A minibinder against an SMP-30/gluconolactonase/LRE family protein

The target, from a Chloroflexota bacterium, had this sequence: MTACPIVGPASPAGDICWDGAQSKVLNWTAGTVRSFAVPGPEFQLLSPDGTRVALVDNSGTSIQGTSVSMSGMFACTWVDDTHVLSGGDPQHQPRLANVANGSMVPVAAQGDCAGRLPGGL

The starting binder, 70 residues long, had this sequence: GIKVRYDPELGVPIIIGALPETFEEWIEVVRLANEEKRELGAKPFEITEENLEIIRASFKFYRRYRELKQ

The two are predicted to dock like this:
Amino acid sequence: MTACPIVGPASPAGDICWDGAQSKVLNWTAGTVRSFAVPGPEFQLLSPDGTRVALVDNSGTSIQGTSVSMSGMFACTWVDDTHVLSGGDPQHQPRLANVANGSMVPVAAQGDCAGRLPGGL
Amino acid sequence: GIKVRYDPELGVPIIIGALPETFEEWIEVVRLANEEKRELGAKPFEITEENLEIIRASFKFYRRYRELKQ
């Protein structure tokens, strides 16, 4: 069996692991439901319904299997099935991004995104 | 110090004060987020022995996220 360590926070639908070549989306009840090649584990975020993956690296965030790429936007969590939140910092608001088109607006209080735990952080 | 605002429309906590550097400070983020959630009627993520490995994993992911932003 090839080891597949978990490479991002859990979502309500499941988890993501990386085996050294492929990421695998693990549904809590159905097992592996999707695999895709990536060169490294970076930081990967499974959407709440399990249908989308945000891939976060040093350049920004992309949506796996689509042309959507948000340069310089570092997603910390999904807030629903169509939006991810980019962290802010003590001087800036986080930004809410629509993954269908990459548009962003500042939201919430100035500060950093803490992400989510299963059952909500 | 560590200060947290839970945003109920987004369903996430925002760290509005000092950023956590240690696991103990991350526990404080979780605790403060839970207090905000209870006041707003949201479900807290209880800090129990059973949950500590999940909380520790979340800190590891938060630290990775911060490294990517730099």
């Amino acid at each position: 069996m090839t080891a597949c360590p978990i490479v991002g926070p859990a979502s309500p639908a499941g988890d993501i692991c990386w085996d050294g070549a492929q990421s695998k989306v693990l549904n809590w009840t159905a097992g592996t439901v999707r695999s895709f090649a990536v060169p490294g584990p970076e930081f990967q975020l499974l959407s709440p319904d399990g249908t989308r993956v945000a891939l976060v690296d040093n350049s920004g965030t992309s949506i796996q299997g689509t042309s959507v790429s948000m340069s310089g936007m570092f997603a910390c969590t999904w807030v629903d099935d169509t939006h991810v939140l980019s962290g802010g910092d003590p001087q800036h608001q986080p930004r809410l991004a629509n993954v269908a088109n990459g548009s962003m607006v500042p939201v919430a209080a100035q500060g950093d995104c803490a992400g989510r735990l299963p059952g909500g952080l | 110090g560590i200060k947290v605002r839970y945003d109920p429309e987004l369903g996430v906590p925002i760290i509005i004060g000092a950023l956590p550097e240690t696991f103990e400070e991350w526990i404080e983020v979780v605790r403060l987020a839970n207090e905000e959630k209870r006041e707003l009627g949201a479900k807290p993520f209880e800090i129990t022995e059973e949950n500590l490995e999940i909380i520790r994993a979340s800190f590891k992911f938060y630290r990775r996220y911060r490294e990517l932003k730099q």

The binder's second strand paired with the target's backbone at D112 and A114, and the loop before it reached a nonpolar patch around L96 and V107. Its second helix lay across target F43 and F74. All structures and binding outcomes here were computed, and none was measured. Each candidate was compared with the reference, the best design up to that point, and its mutations were dropped unless stated otherwise.

The first candidate combined I to V at position 14 with K to L at position 69. Binder I14, in the pairing strand, had touched target P94 and G111. K69, on the second helix, had touched F74, hydrogen-bonded to the G88 backbone and formed a salt bridge with D112. Together the mutations seemed to diminish predicted affinity. V14 met G111 and D112, while L69 turned to target H92. Leucine cannot form a salt bridge, but either mutation could have contributed.

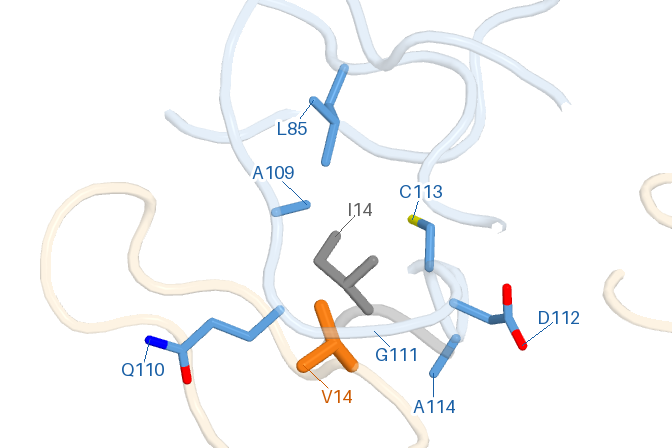
I to V at position 14 near target G111 and D112, with the old side chain gray, the new one orange and target residues blue. In every panel, a dashed line is a polar contact in that particular model; the description keeps to bonds found in a majority of the models.

Next came L to M at position 10. This loop leucine had nestled against target V79, L85, L96 and V107, with a backbone hydrogen bond to R116. On this prediction, the mutation would make binding weaker. Methionine lost L96 and the hydrogen bond, suggesting that branched leucine fitted the patch better than a flexible chain.

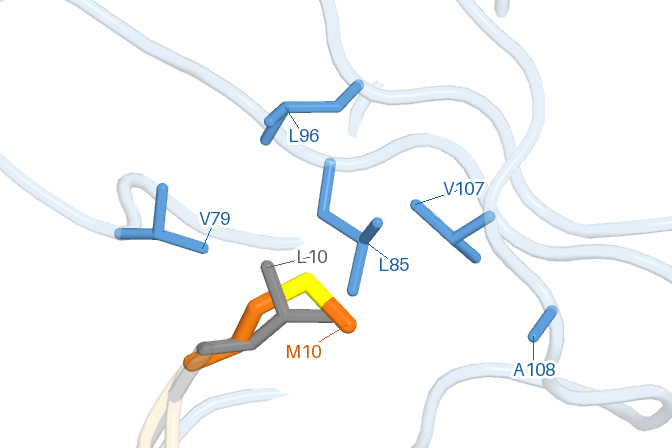
L to M at position 10, with target V79, L85, L96 and V107.

The mutation W to R at position 26 replaced a first-helix ring that had rested on target A114. With it, the binder was predicted to grip the target far worse. The complex could not be modelled reliably, so the new contacts were unknown. A charged chain was probably a poor substitute for a broad nonpolar surface.

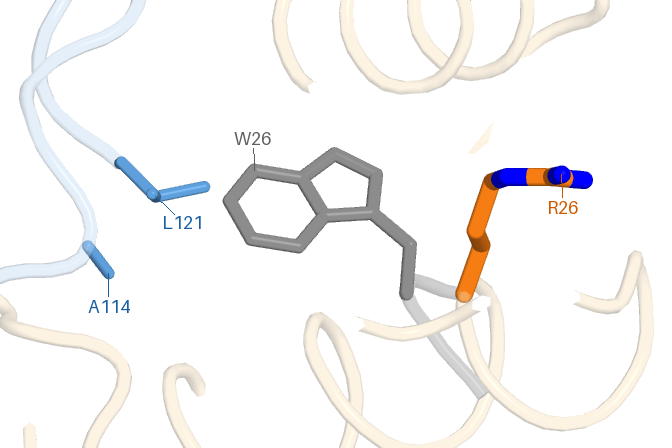
W to R at position 26, laid onto the earlier design's pose, with target A114 and L121.

Another candidate carried L to M at position 19, where a loop leucine had only grazed target D112. This shifted predicted binding unfavorably. Methionine made fuller contact with D112, but binder L10 lost V79 and I14 lost P94. These small changes offered no clear explanation.

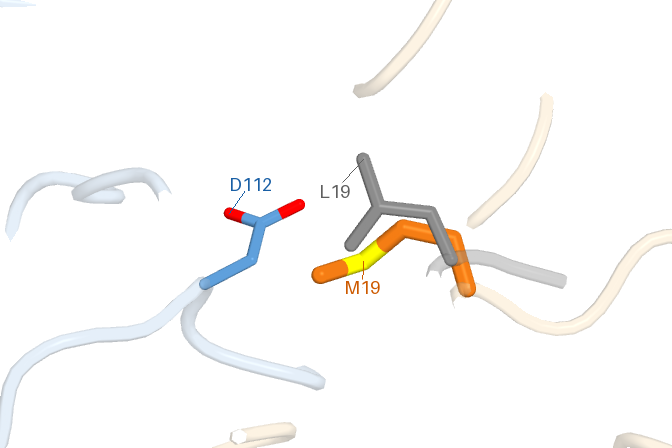
L to M at position 19, with target D112.

The mutation Y to I at position 65 fell on the second helix. The tyrosine had touched target F43, F74, A75 and C76 and hydrogen-bonded to the backbones of F74 and G87. The prediction marked it as affinity-reducing. Isoleucine kept only F43 and C76, presumably because it lacked both the ring's reach and its hydroxyl.

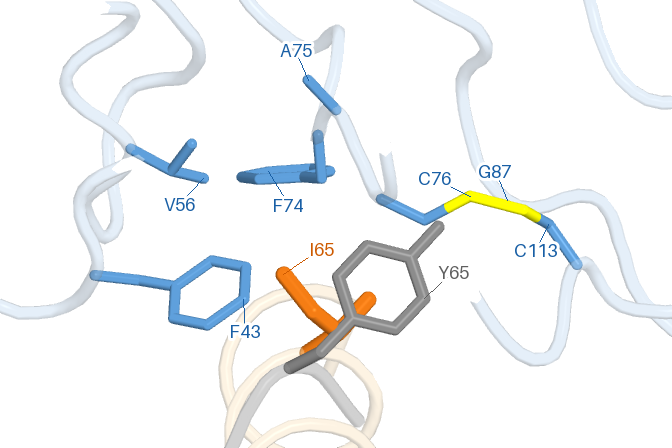
Y to I at position 65, with target F43, F74, A75, C76 and G87.

One helical turn earlier came F to E at position 61, where the ring had covered target V7, G8, P9 and F43. The variant's predicted binding was impaired. Glutamate merely skimmed G8, P9 and F43, a largely nonpolar surface that probably offered little to a carboxylate.

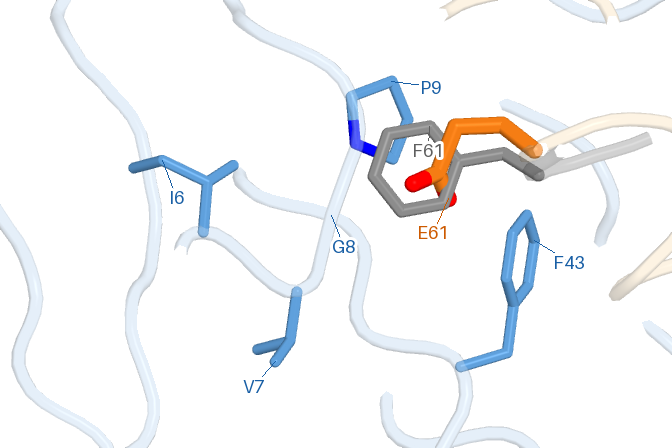
F to E at position 61, with target V7, G8, P9 and F43.

Then I to V at position 14 was tried alone, shortening the side chain that had touched target P94 and G111. It seemed to lower predicted affinity. Valine retained only G111, so the missing carbon apparently helped fill this space. The first candidate's setback therefore need not have come from position 69 alone.

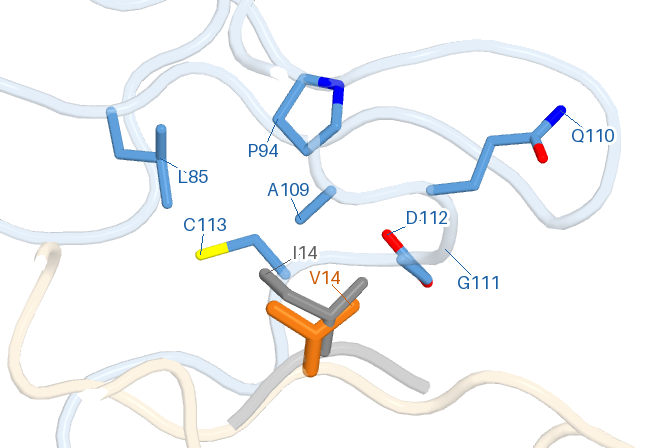
I to V at position 14, with target P94, G111 and D112.

Beside it came P to V at position 13. The proline had touched target A114 and shared a backbone hydrogen bond with it. The mutation was predicted to make binding stronger. Valine kept those contacts, added a backbone hydrogen bond with G115 and reached L117. Unlike proline, valine has a backbone NH and favors strands, which probably improved the pairing. This candidate became the reference.

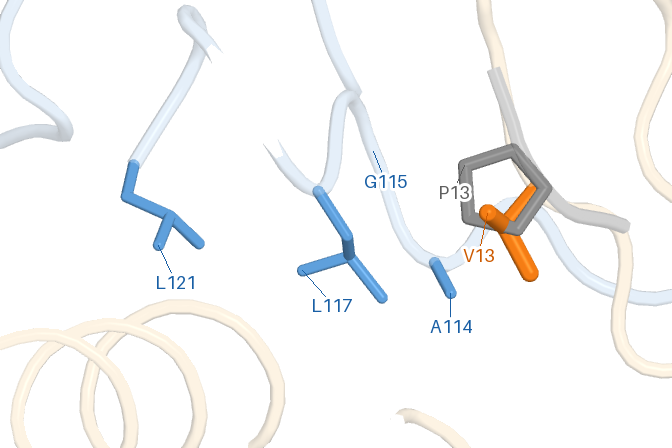
P to V at position 13, with target A114, G115 and L117.

On the first helix, K to L at position 37 replaced a lysine that had hydrogen-bonded to the backbone of target L117. The modelled binder gripped the target about the same. Leucine made no lasting contact, while binder V30 gained P118. The hydrogen bond was apparently dispensable or compensated.

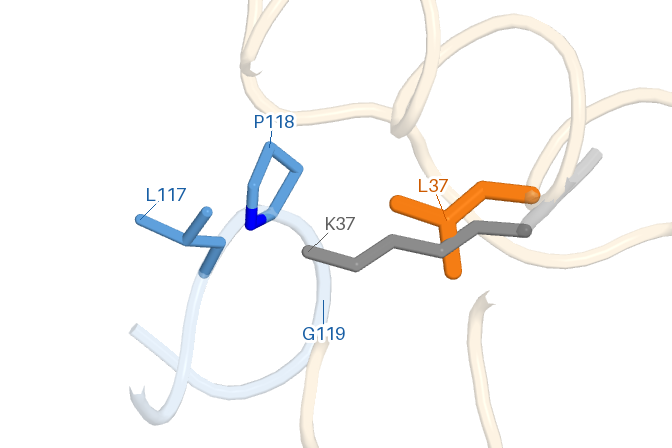
K to L at position 37, with target L117, P118 and G119.

A double candidate joined G to H at position 11 with I to T at position 16. Binder G11 had brushed target R116, and I16 had brushed Q110 and G111. The pair left predicted binding about where it was. Both new residues also made only glancing contact, which suggested that these positions bore little of the load.

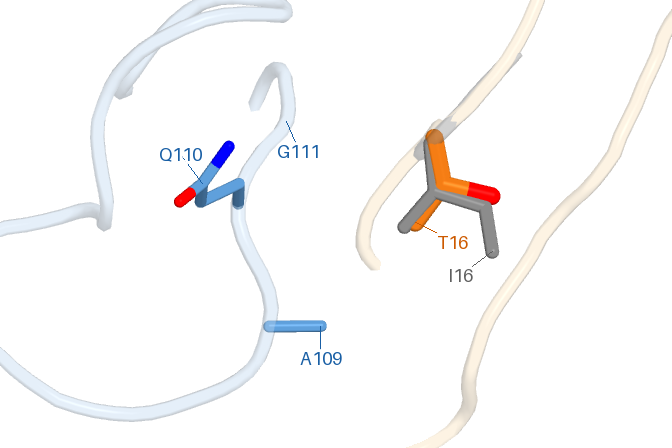
I to T at position 16, with target A109, Q110 and G111.

Next were Y to R at position 62 and L to T at position 68. Binder Y62 had hydrogen-bonded to target D112 and touched A114, while L68 had leaned on F43, V56 and D57. The pair was predicted to be roughly affinity-neutral. R62 formed a salt bridge with D112 and a hydrogen bond to the C113 backbone, while T68 lost F43. A polar gain may have offset lost packing, though neither mutation was tested alone.

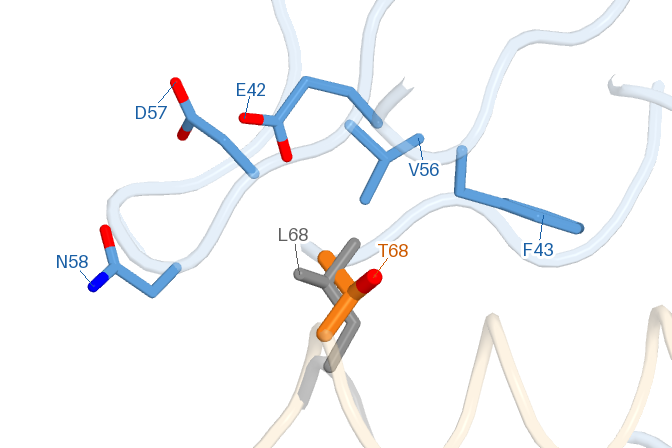
L to T at position 68, with target F43, V56 and D57.

The mutation W to K at position 26 removed a ring that now touched both target A114 and L117. Predicted binding was impaired. Lysine only grazed L117, and binder Y62 lost A114. As with arginine, a flexible charged chain seemed unable to supply the tryptophan's packing.

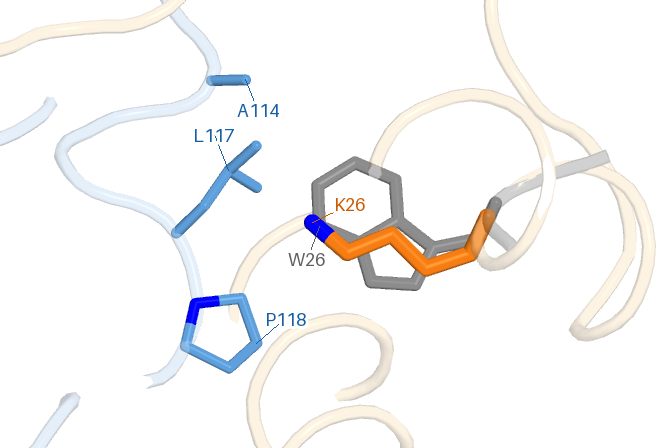
W to K at position 26, with target A114, L117 and P118.

Another candidate paired W to P at position 26 with I to W at position 54. Binder W26 had lain against target A114 and L117, whereas I54, on the second helix, had no persistent target contact in the reference. The pair seemed to diminish predicted affinity sharply, and no trustworthy bound structure emerged. Proline could have disrupted the first helix, or the added bulk could have crowded the fold; the two effects could not be separated.

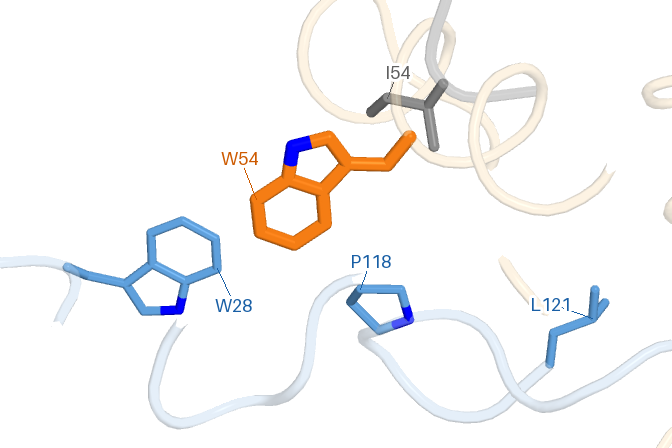
I to W at position 54, with target W28, P118 and L121.

Then came L to Y at position 19 with R to L at position 66. Binder L19 now rested against target D112, which R66 only skimmed. On this prediction, the pair would make binding stronger. Y19 both touched and hydrogen-bonded to D112, while L66 stayed marginal. Binder Y65 also gained a hydrogen bond to D112, as Y62 lost its own. A hydroxyl suits a carboxylate, something the earlier methionine could not offer, but credit belonged to the pair. Both mutations joined V13 in the new reference.

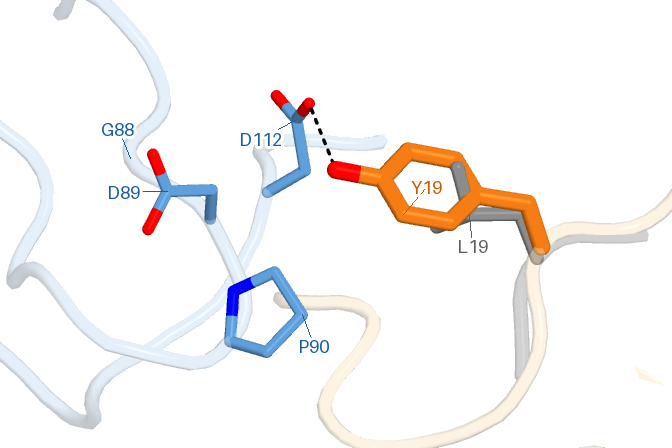
L to Y at position 19, with target G88, D89, P90 and D112.

The mutation I to S at position 14 replaced a side chain now lying against target G111 and D112. The binder was expected to grip the target far worse. Serine kept G111 and hydrogen-bonded to the Q110 backbone, but binder L10 lost L96 and V107, and V13 lost its packing against A114. Together with the valine result, this suggested that nonpolar bulk here helped seat the strand.

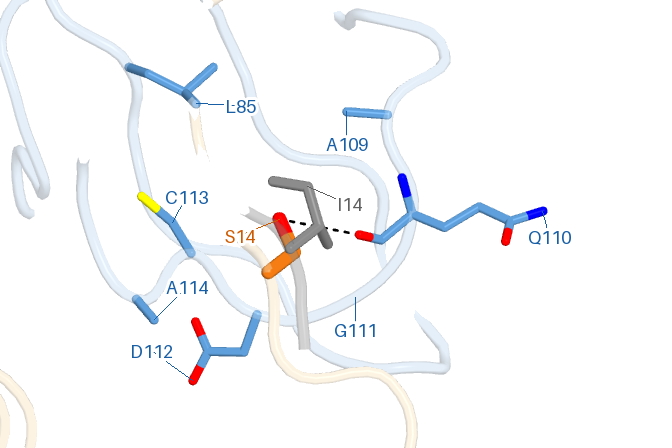
I to S at position 14, with target Q110, G111 and D112.

A further candidate combined P to Q at position 44 with Y to Q at position 62. Binder P44, in a loop, had no sustained target contact, and Y62 had touched target A114. The pair shifted predicted binding unfavorably. Q44 stayed clear of the target, while Q62 kept A114 and hydrogen-bonded to the C113 backbone. However, binder Y19 lost its hydrogen bond to D112, and I14 and Y65 lost packing there. That loosening may have mattered, whichever mutation caused it.

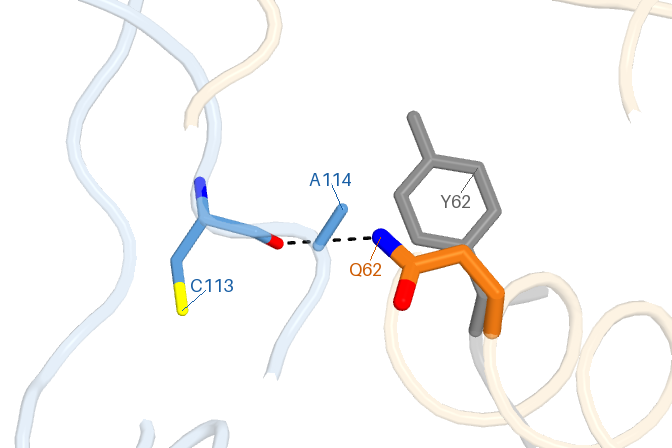
Y to Q at position 62, with target C113 and A114.

Next came D to N at position 7 and K to I at position 37. Binder D7, in the first strand, had lightly touched target A108, as K37 had L117. The pair was predicted to be strongly affinity-reducing. N7 made no steady contact and I37 remained marginal, while binder I14 and Y65 lost D112. The mutated residues' own contacts did not explain so large a drop.

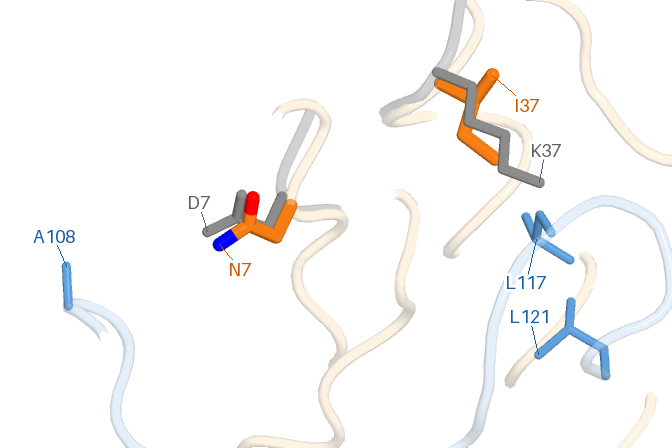
K to I at position 37 and D to N at position 7, with target A108, L117 and L121.

The mutation K to Q at position 69 replaced a lysine that had touched target F74, hydrogen-bonded to the G87 and G88 backbones and formed a salt bridge with D112. Predicted binding was severely impaired. Glutamine kept only F74, and binder Y19 and Y65 lost their hydrogen bonds to D112. Since leucine had also lost the salt bridge, lysine's charge and reach probably organized this polar cluster.

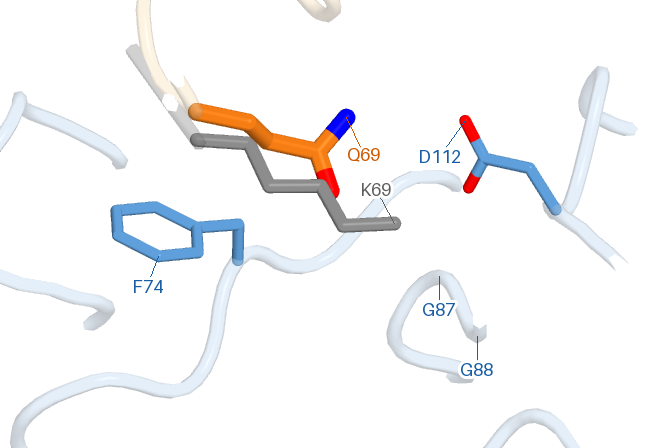
K to Q at position 69, with target F74, G87, G88 and D112.

The best design overall carried P to V at position 13, L to Y at position 19 and R to L at position 66. It was predicted to bind far better than the start, with a confidently modelled interface.

Its sequence was: GIKVRYDPELGVVIIIGAYPETFEEWIEVVRLANEEKRELGAKPFEITEENLEIIRASFKFYRRYLELKQ

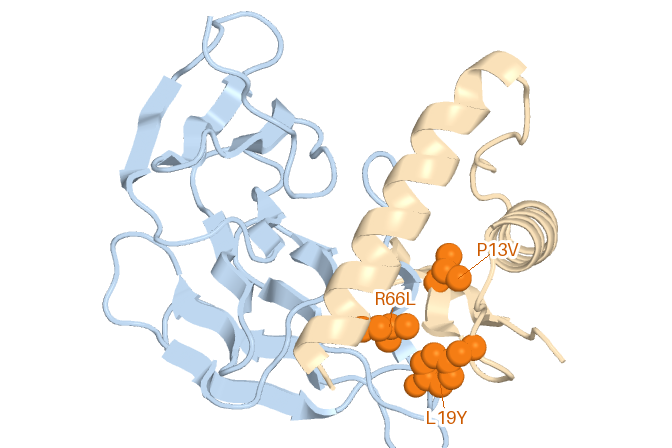
The final complex, with the target pale blue, the binder pale orange and side chains that differ from the start as orange spheres.

For this target, the predictions favored a binder strand paired with target D112, A114 and G115, using valine rather than proline at position 13 and a full-sized isoleucine at 14. They favored nonpolar packing from binder L10 against L96 and V107, W26 against A114, and F61 against the stretch from I6 to P9 and F43. Binder Y65 supplied both a ring against F43 and F74 and a hydroxyl for hydrogen bonding. Around target D112, they favored a positive lysine at position 69, supported by Y65 and by Y19, which was tested only together with L66.

The predictions disfavored shrinking positions 14 or 65, methionine at 10 or 19, charged replacements for the rings at 26 or 61, and loss of the charge at 69. Positions 11 and 16 tolerated change as a pair, as did 62 and 68, but a new hydrogen bond did not by itself assure better predicted binding.